The target is the archaeal UPF0201 protein C4K48_12095.

Target sequence: MEITIRCPVHPTEDTERVKKAVETHLGDIPLGIVKHDQILEMTSTDTDRDRLSLVKQAIHEKRILAAVRTRLLKNFNDLEYTTSIHLDKQAAFVGKFRLIDNDDENPPLGSIEIHLLFTSVPLFREFLDWFCPRTKDGKVIS

Starting binder sequence: SKLEKLVEKYSGGYIFLTKKKGKVKVIFEDENDNEETVELDKEEVKEFIEIIKDLEKFKDLKANLEYALKEIEKEEKQ

Backbone model:
């Protein structure tokens, strides 16, 4: 699998503050910067799912496993084997984990995108069961 | 004003934005996840920026509002 983290940095934002916001949820990961006209993009690519261990822990603690699982399934492209979720950058600035789960929500300065690429559907299903296991009555049921 | 009262009421909590065409939706949230939502037109966005402009804790919110305002102004020119 391949994990790509992306977060825009607009001209009105402080690059170091946006980096800290990303690190709040993803930890100390290698972040590169790519420039697109007037907008910078912080990005990181890895093949190790342990890169998402802090996000996995936050999803469990916030008791939103079902919401995250549903979003990953909704976003899954079965031709390209890709999916994504978005975390609220505004919330990350203040240490709050907030999933952007409303299709109508469009934060003005963007969001922290977690983009996932798989080589097969079985591998996507294995990831789902690890990252956001199914629950019953608030308990994980593998 | 109404915006000043909301900023004071939620000063110990969180303020999130989402941009709509010609407007900004503001979500005020307290520490217990109770929330209040308002929609702001262009002039109300300018007022909001003025209310918070000198408050260090809202500098990221200010950046979001300023960008949203520029986007609204671009839409009006088109």
């Amino acid at each position: 699998m391949e994990i790509t983290i992306r977060c825009p940095v607009h001209p009105t934002e402080d690059t170091e503050r946006v980096k800290k916001a990303v690190e709040t949820h993803l930890g100390d990961i290698p972040l590169g910067i790519v420039k697109h006209d007037q907008i910078l993009e912080m990005t990181s690519t890895d093949t190790d799912r342990d890169r998402l261990s802090l996000v996995k822990q936050a999803i469990h603690e916030k008791r939103i496993l079902a919401a995250v699982r549903t979003r990953l399934l909704k976003n899954f492209n079965d031709l390209e084997y890709t999916t994504s979720i978005h975390l609220d950058k505004q919330a990350a600035f203040v240490g709050k984990f907030r999933l952007i789960d409303n299709d109508d929500e469009n934060p003005p300065l963007g969001s922290i995108e977690i983009h996932l690429l798989f080589t097969s559907v079985p591998l996507f299903r294995e990831f789902l069961d690890w990252f956001c296991p199914r629950t019953k009555d608030g308990k994980v049921i593998s | 004003s109404k915006l000043e009262k909301l900023v004071e009421k939620y000063s110990g909590g969180y303020i999130f934005l989402t941009k709509k065409k010609g407007k900004v939706k503001v979500i005020f949230e307290d520490e217990n996840d109770n929330e209040e939502t308002v929609e702001l037109d262009k002039e109300e966005v300018k007022e909001f920026i003025e209310i918070i402009k000198d408050l260090e804790k809202f500098k990221d919110l200010k950046a979001n509002l300023e960008y949203a305002l520029k986007e609204i102004e671009k839409e009006e020119k088109q």

Every structure and binding outcome described here is a computational prediction, not a measurement.

The first design swaps T to Y at position 18, in the binder's first strand. What this does, basically, is boost predicted binding by a wide margin. The threonine rested against target E105 and hydrogen-bonded to the backbone of N106. The tyrosine gives up that bond but lies against target D88, E105, N106 and P107, and hydrogen-bonds to D88 and R98. Binder K20 and K25 also come to touch target E105, with K20 forming a salt bridge. A long ring with a polar tip seems to suit this site, covering the loop while reaching charged partners. This becomes the working design.

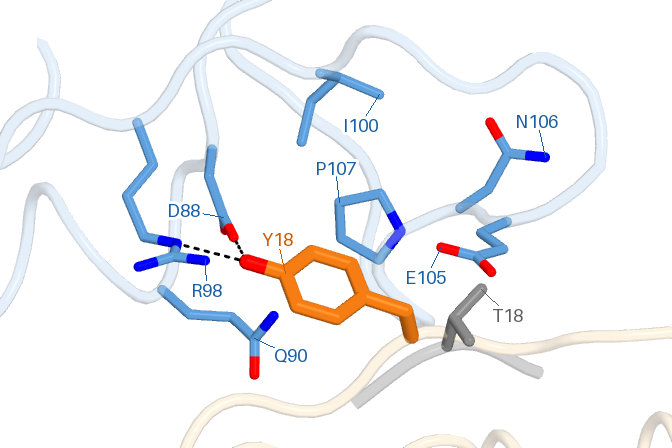
T to Y at position 18, with the old side chain in gray, the new one in orange, and target residues including D88, R98, E105, N106 and P107 in blue. The close-ups each come from a single predicted structure, whose polar contacts are dashed; only those that persist from model to model count as bonds in the text.

Next door comes K to R at position 19. Against the target, this variant is predicted to perform worse than the working design. Both residues make the same backbone-to-backbone hydrogen bond with target N106, and both are positive, so the contacts don't explain the loss. Lysine stays.

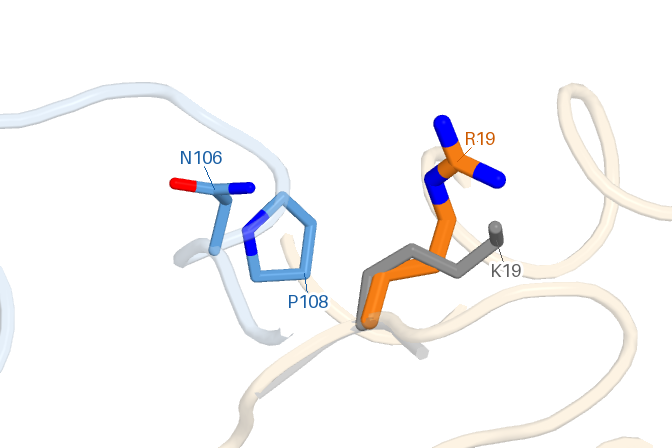
K to R at position 19, beside target N106 and P108.

When D to Y at position 60 is introduced, in the binder's third helix, the modelled complex is weaker. The aspartate formed a salt bridge with target R17. The tyrosine hydrogen-bonds to target E13 and touches E13, R17, Q90, F93 and L109. In this setting, the broader contact apparently fails to repay the lost charge pair, and the swap is dropped.

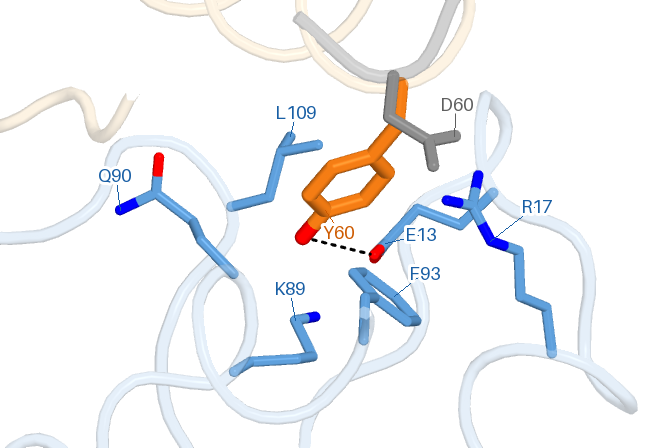
D to Y at position 60, with target E13, R17, Q90, F93 and L109.

Along the same helix is A to L at position 63. The predicted interaction with the target benefits. Alanine only grazed target T12 and L109, whereas leucine sits firmly against T12. The longer nonpolar side chain probably fills space that a methyl group leaves open. L63 joins Y18 in the working design.

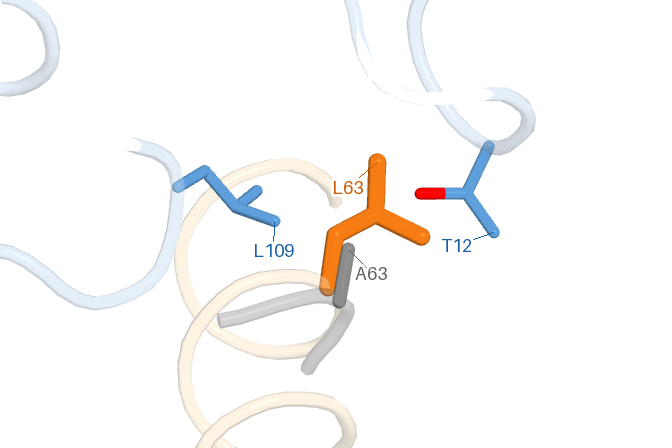
A to L at position 63, near target T12 and L109.

What K to Q at position 19 does is leave predicted binding about as it was. The backbone hydrogen bond to target N106 persists, and the neutral replacement suggests that a positive charge is not essential here. The working design keeps its lysine.

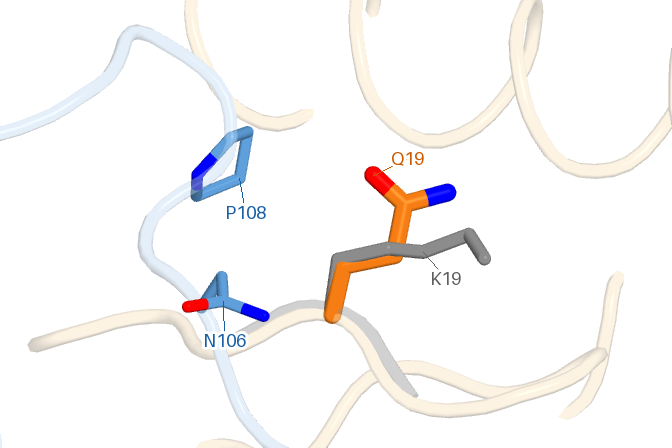
K to Q at position 19, beside target N106 and P108.

With D to A at position 60, the binder is expected to perform worse than the working design. Alanine scarcely reaches target R17, so the salt bridge disappears with nothing in its place. That suggests the aspartate is doing useful work, and it is retained.

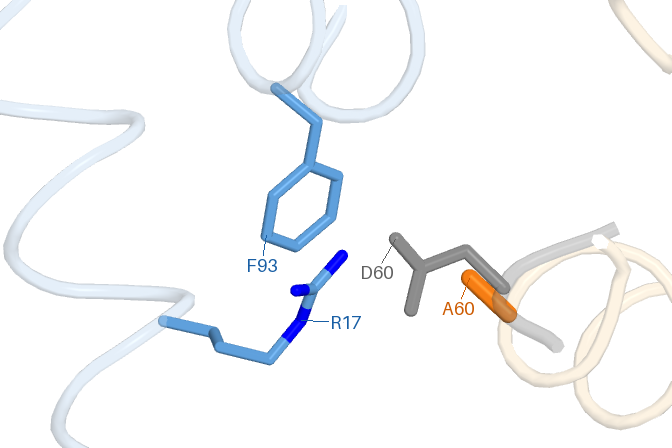
D to A at position 60, near target R17 and F93.

When K to Y at position 19 is introduced, the predicted complex is much weaker. The backbone bond to target N106 is still there, so again the contacts offer no explanation. Tyrosine and arginine are both bulkier than lysine or glutamine, which hints at a size limit. The swap is discarded.

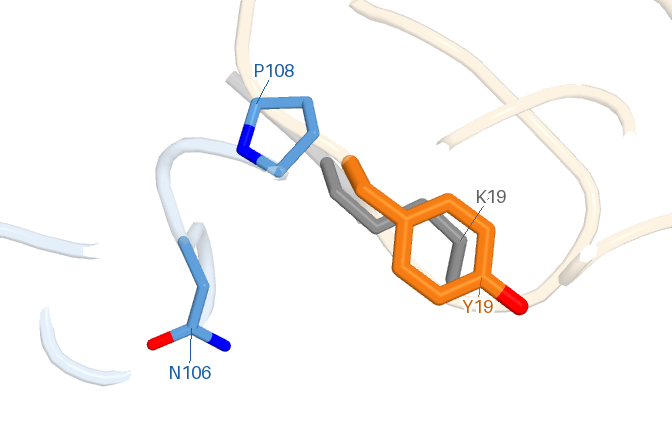
K to Y at position 19, beside target N106 and P108.

The next design has K to R at position 20, still in the first strand. The computed interaction is essentially unaffected. Like lysine, arginine leans on target E105 and forms a salt bridge with it, although binder K25 loses its touch on that glutamate. Either long, positive side chain appears to serve, and K20 remains.

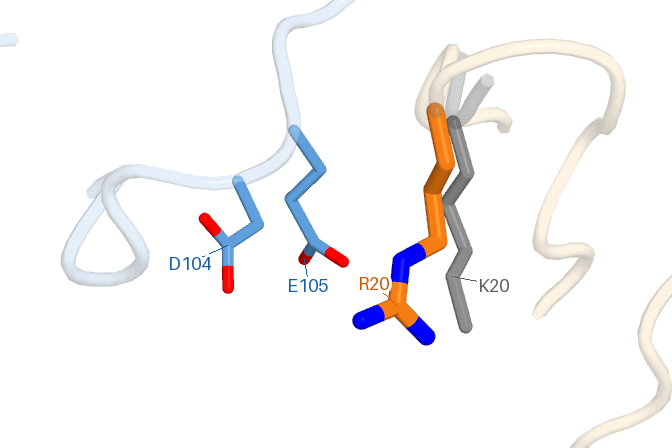
K to R at position 20, with target D104 and E105.

Earlier in that strand, swapping Y to S at position 14 leaves predicted binding roughly unchanged. The tyrosine lay against target V94 and K96, which serine merely brushes. Binder F16 also loses contact with target K96, while binder N64 picks up target Q90. The ring may contribute little despite its contacts, or these shifts may offset one another. The swap is not carried forward.

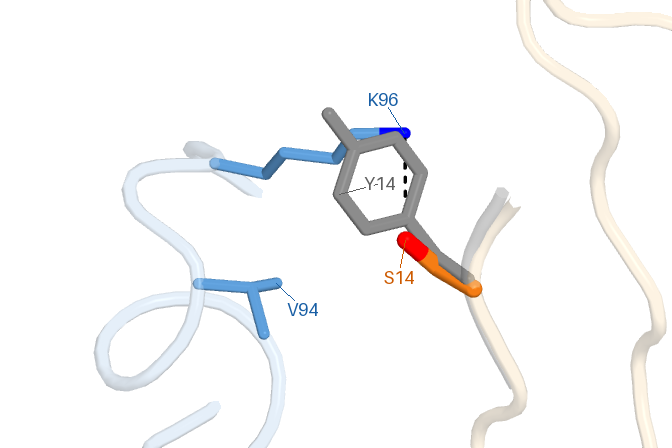
Y to S at position 14, near target V94 and K96.

In the second strand, the variant with I to Q at position 27 is predicted to perform on par with the working design. Neither side chain does more than skim target R98. Binder E35 loses its salt bridge to R98 at no evident net cost, so that pairing may be dispensable. Isoleucine stays.

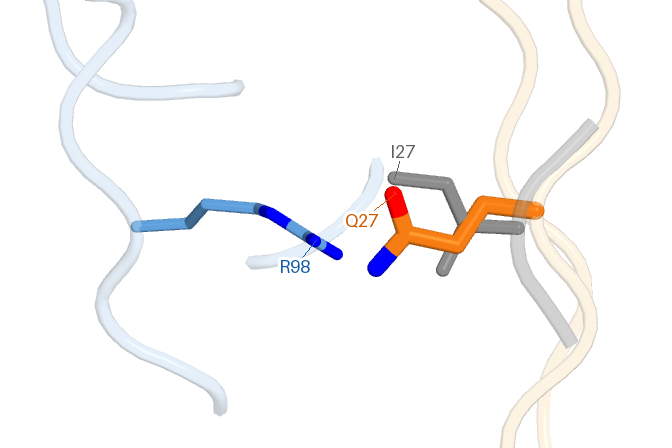
I to Q at position 27, near target R98.

When L to M at position 63 is introduced, the modelled complex is about as tight as before. Methionine keeps the contact with target T12 and also reaches L109. The site seems to accept either sizeable nonpolar side chain, and the working design holds on to leucine.

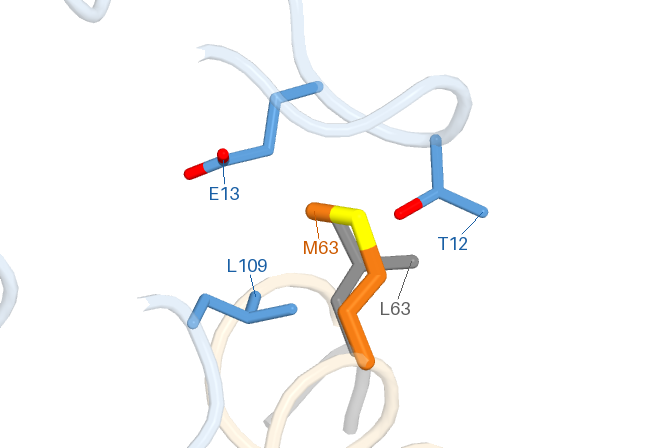
L to M at position 63, with target T12, E13 and L109.

The neighboring swap is N to L at position 64. The predicted interaction suffers badly. Asparagine nestled against target P108 and L109, and leucine keeps those contacts and adds Q90. However, binder L63 loses target T12 and binder A68 loses target P108. Leucine may shift how the helix sits, costing more among its neighbors than it gains locally. N64 is kept.

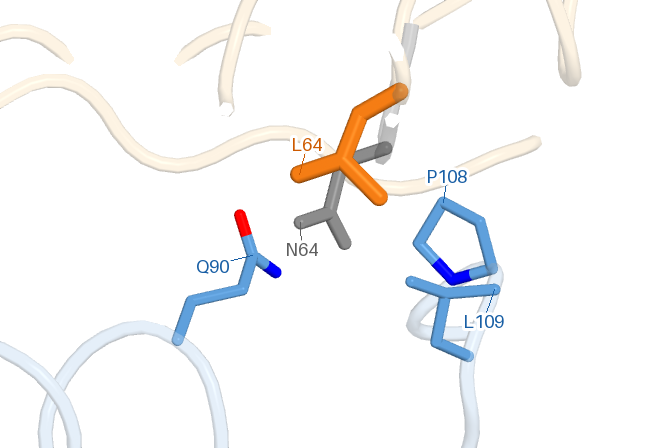
N to L at position 64, with target Q90, P108 and L109.

What K to H at position 20 does is reduce predicted binding. Histidine touches target D104 but gives up the lysine's contact and salt bridge with E105, while binder N64 gains contact with target Q90. Histidine is shorter and mostly uncharged at neutral pH, so this result and the arginine one together suggest that a long cation matters here. The swap is set aside.

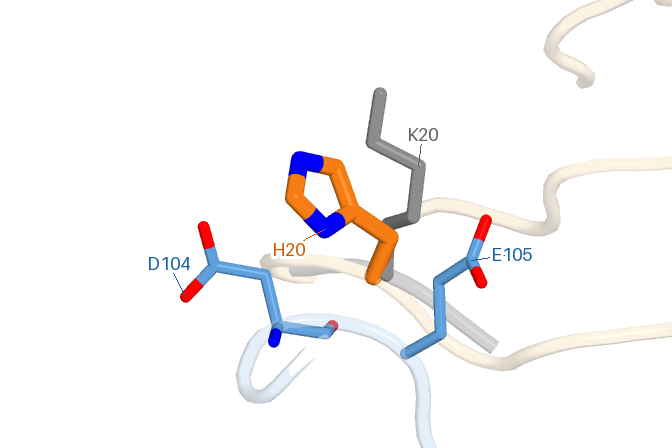
K to H at position 20, with target D104 and E105.

With E to F at position 29, in the second strand, the binder is predicted to perform far worse than the working design. The glutamate formed salt bridges with target K96 and R98. The variant cannot be placed reliably on the target, so its contacts are unknown. Replacing an acid with a nonpolar ring beside these positive residues plausibly removes an anchor. E29 stays.

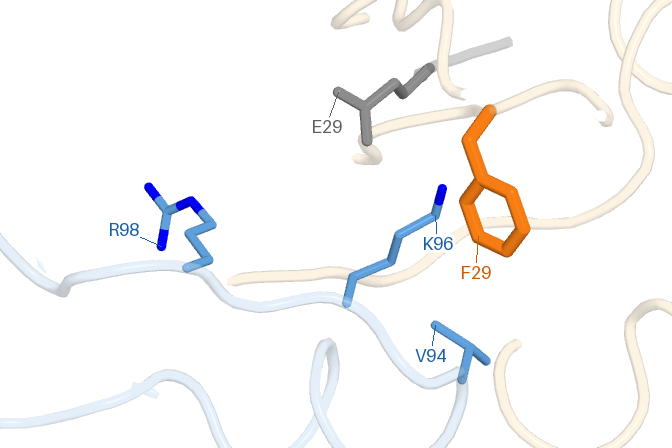
E to F at position 29, near target V94, K96 and R98.

When D to Y at position 60 is introduced again, now with L63 present, the predicted complex is tighter. As before, tyrosine trades the salt bridge with target R17 for a hydrogen bond to E13 and contact with E13, Q90, F93 and L109, but this time it does not press on R17. The only sequence difference from the earlier attempt is leucine at position 63, about a helical turn away, which may help seat the ring. A swap's value can depend on its neighbors. Y60 enters the working design.

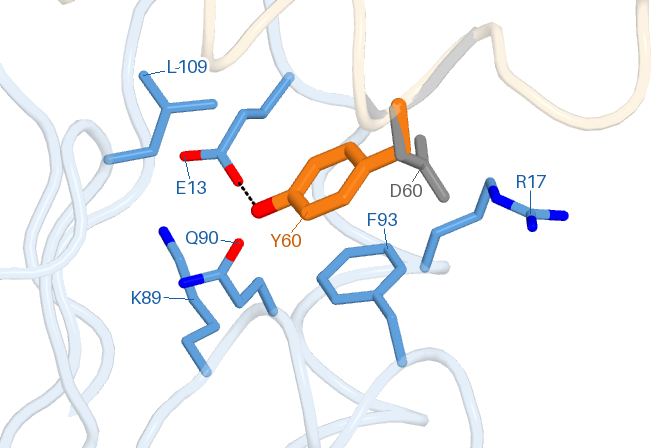
D to Y at position 60, with target E13, R17, Q90, F93 and L109.

On this new background comes K to Y at position 19 once more. The computed interaction suffers, though less severely than before. The backbone bond to target N106 is unchanged and the cause remains unclear, but the result fits the suspected dislike of bulk. Lysine is retained.

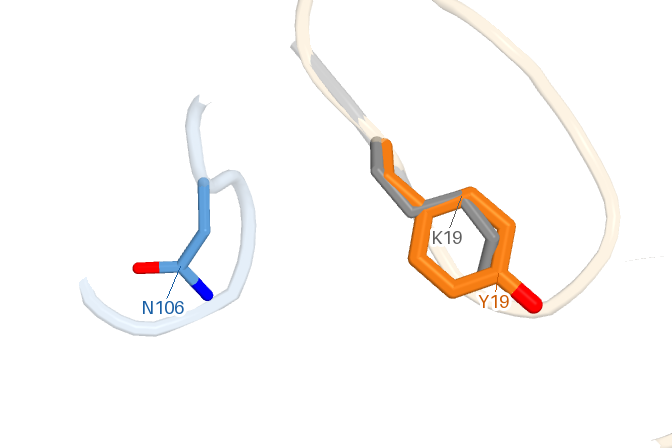
K to Y at position 19, beside target N106.

What N to D at position 64 does is lower predicted binding. Aspartate keeps target P108 and L109 and adds Q90, but the surroundings change. Binder F16 loses contact with target Q90, and binder L17 loses its backbone hydrogen bond to it. Binder Y60 loses its hydrogen bond to target E13 and leans on target R17 again. Although nearly the same shape as asparagine, a charged group may be poorly accommodated here. As with leucine, the harm seems to spread to other contacts, and N64 stays.

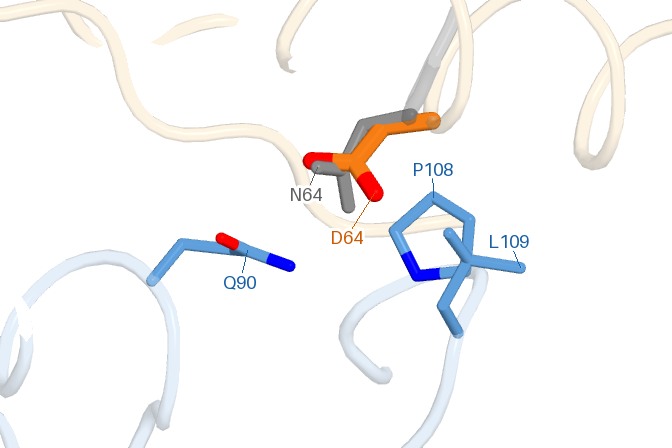
N to D at position 64, with target Q90, P108 and L109.

The best design overall carries T to Y at position 18, D to Y at position 60 and A to L at position 63. It is predicted to bind far better than the starting binder, and its interface is modelled with confidence.

Final binder sequence: SKLEKLVEKYSGGYIFLYKKKGKVKVIFEDENDNEETVELDKEEVKEFIEIIKDLEKFKYLKLNLEYALKEIEKEEKQ

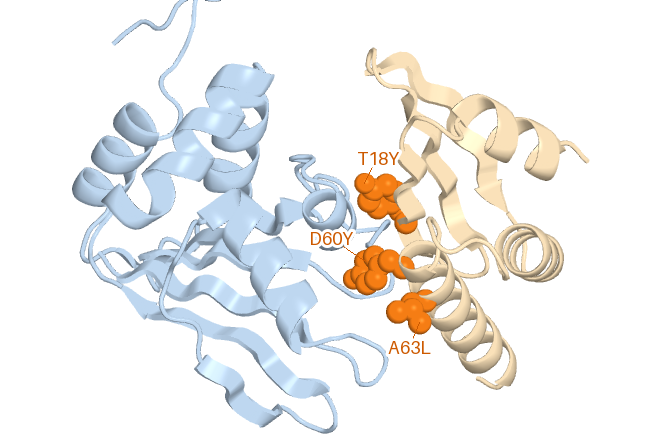
The whole final complex, with the target in pale blue, the binder in pale orange and the side chains that differ from the start as orange spheres.

For this target, the predictions favor a binder whose first strand hydrogen-bonds through its backbone to target Q90 and N106, with tyrosine at position 18 reaching target D88 and R98. They favor lysine or arginine at position 20 facing target E105, and glutamate at position 29 facing target K96 and R98. On the helix, they favor leucine or methionine at position 63 against target T12, and asparagine at position 64 against target P108 and L109. Position 60 does best as tyrosine when L63 is present, while aspartate is preferred alongside A63. Binder F16 and Y67 also line the interface, though neither is varied here.

Positions 14 and 27 tolerate the polar replacements tried, and position 19 accepts lysine or glutamine. The predictions argue against arginine or tyrosine at 19, histidine at 20, phenylalanine at 29, alanine at 60, and leucine or aspartate at 64. They favor added contact only where the neighboring interactions can survive it or be repaid.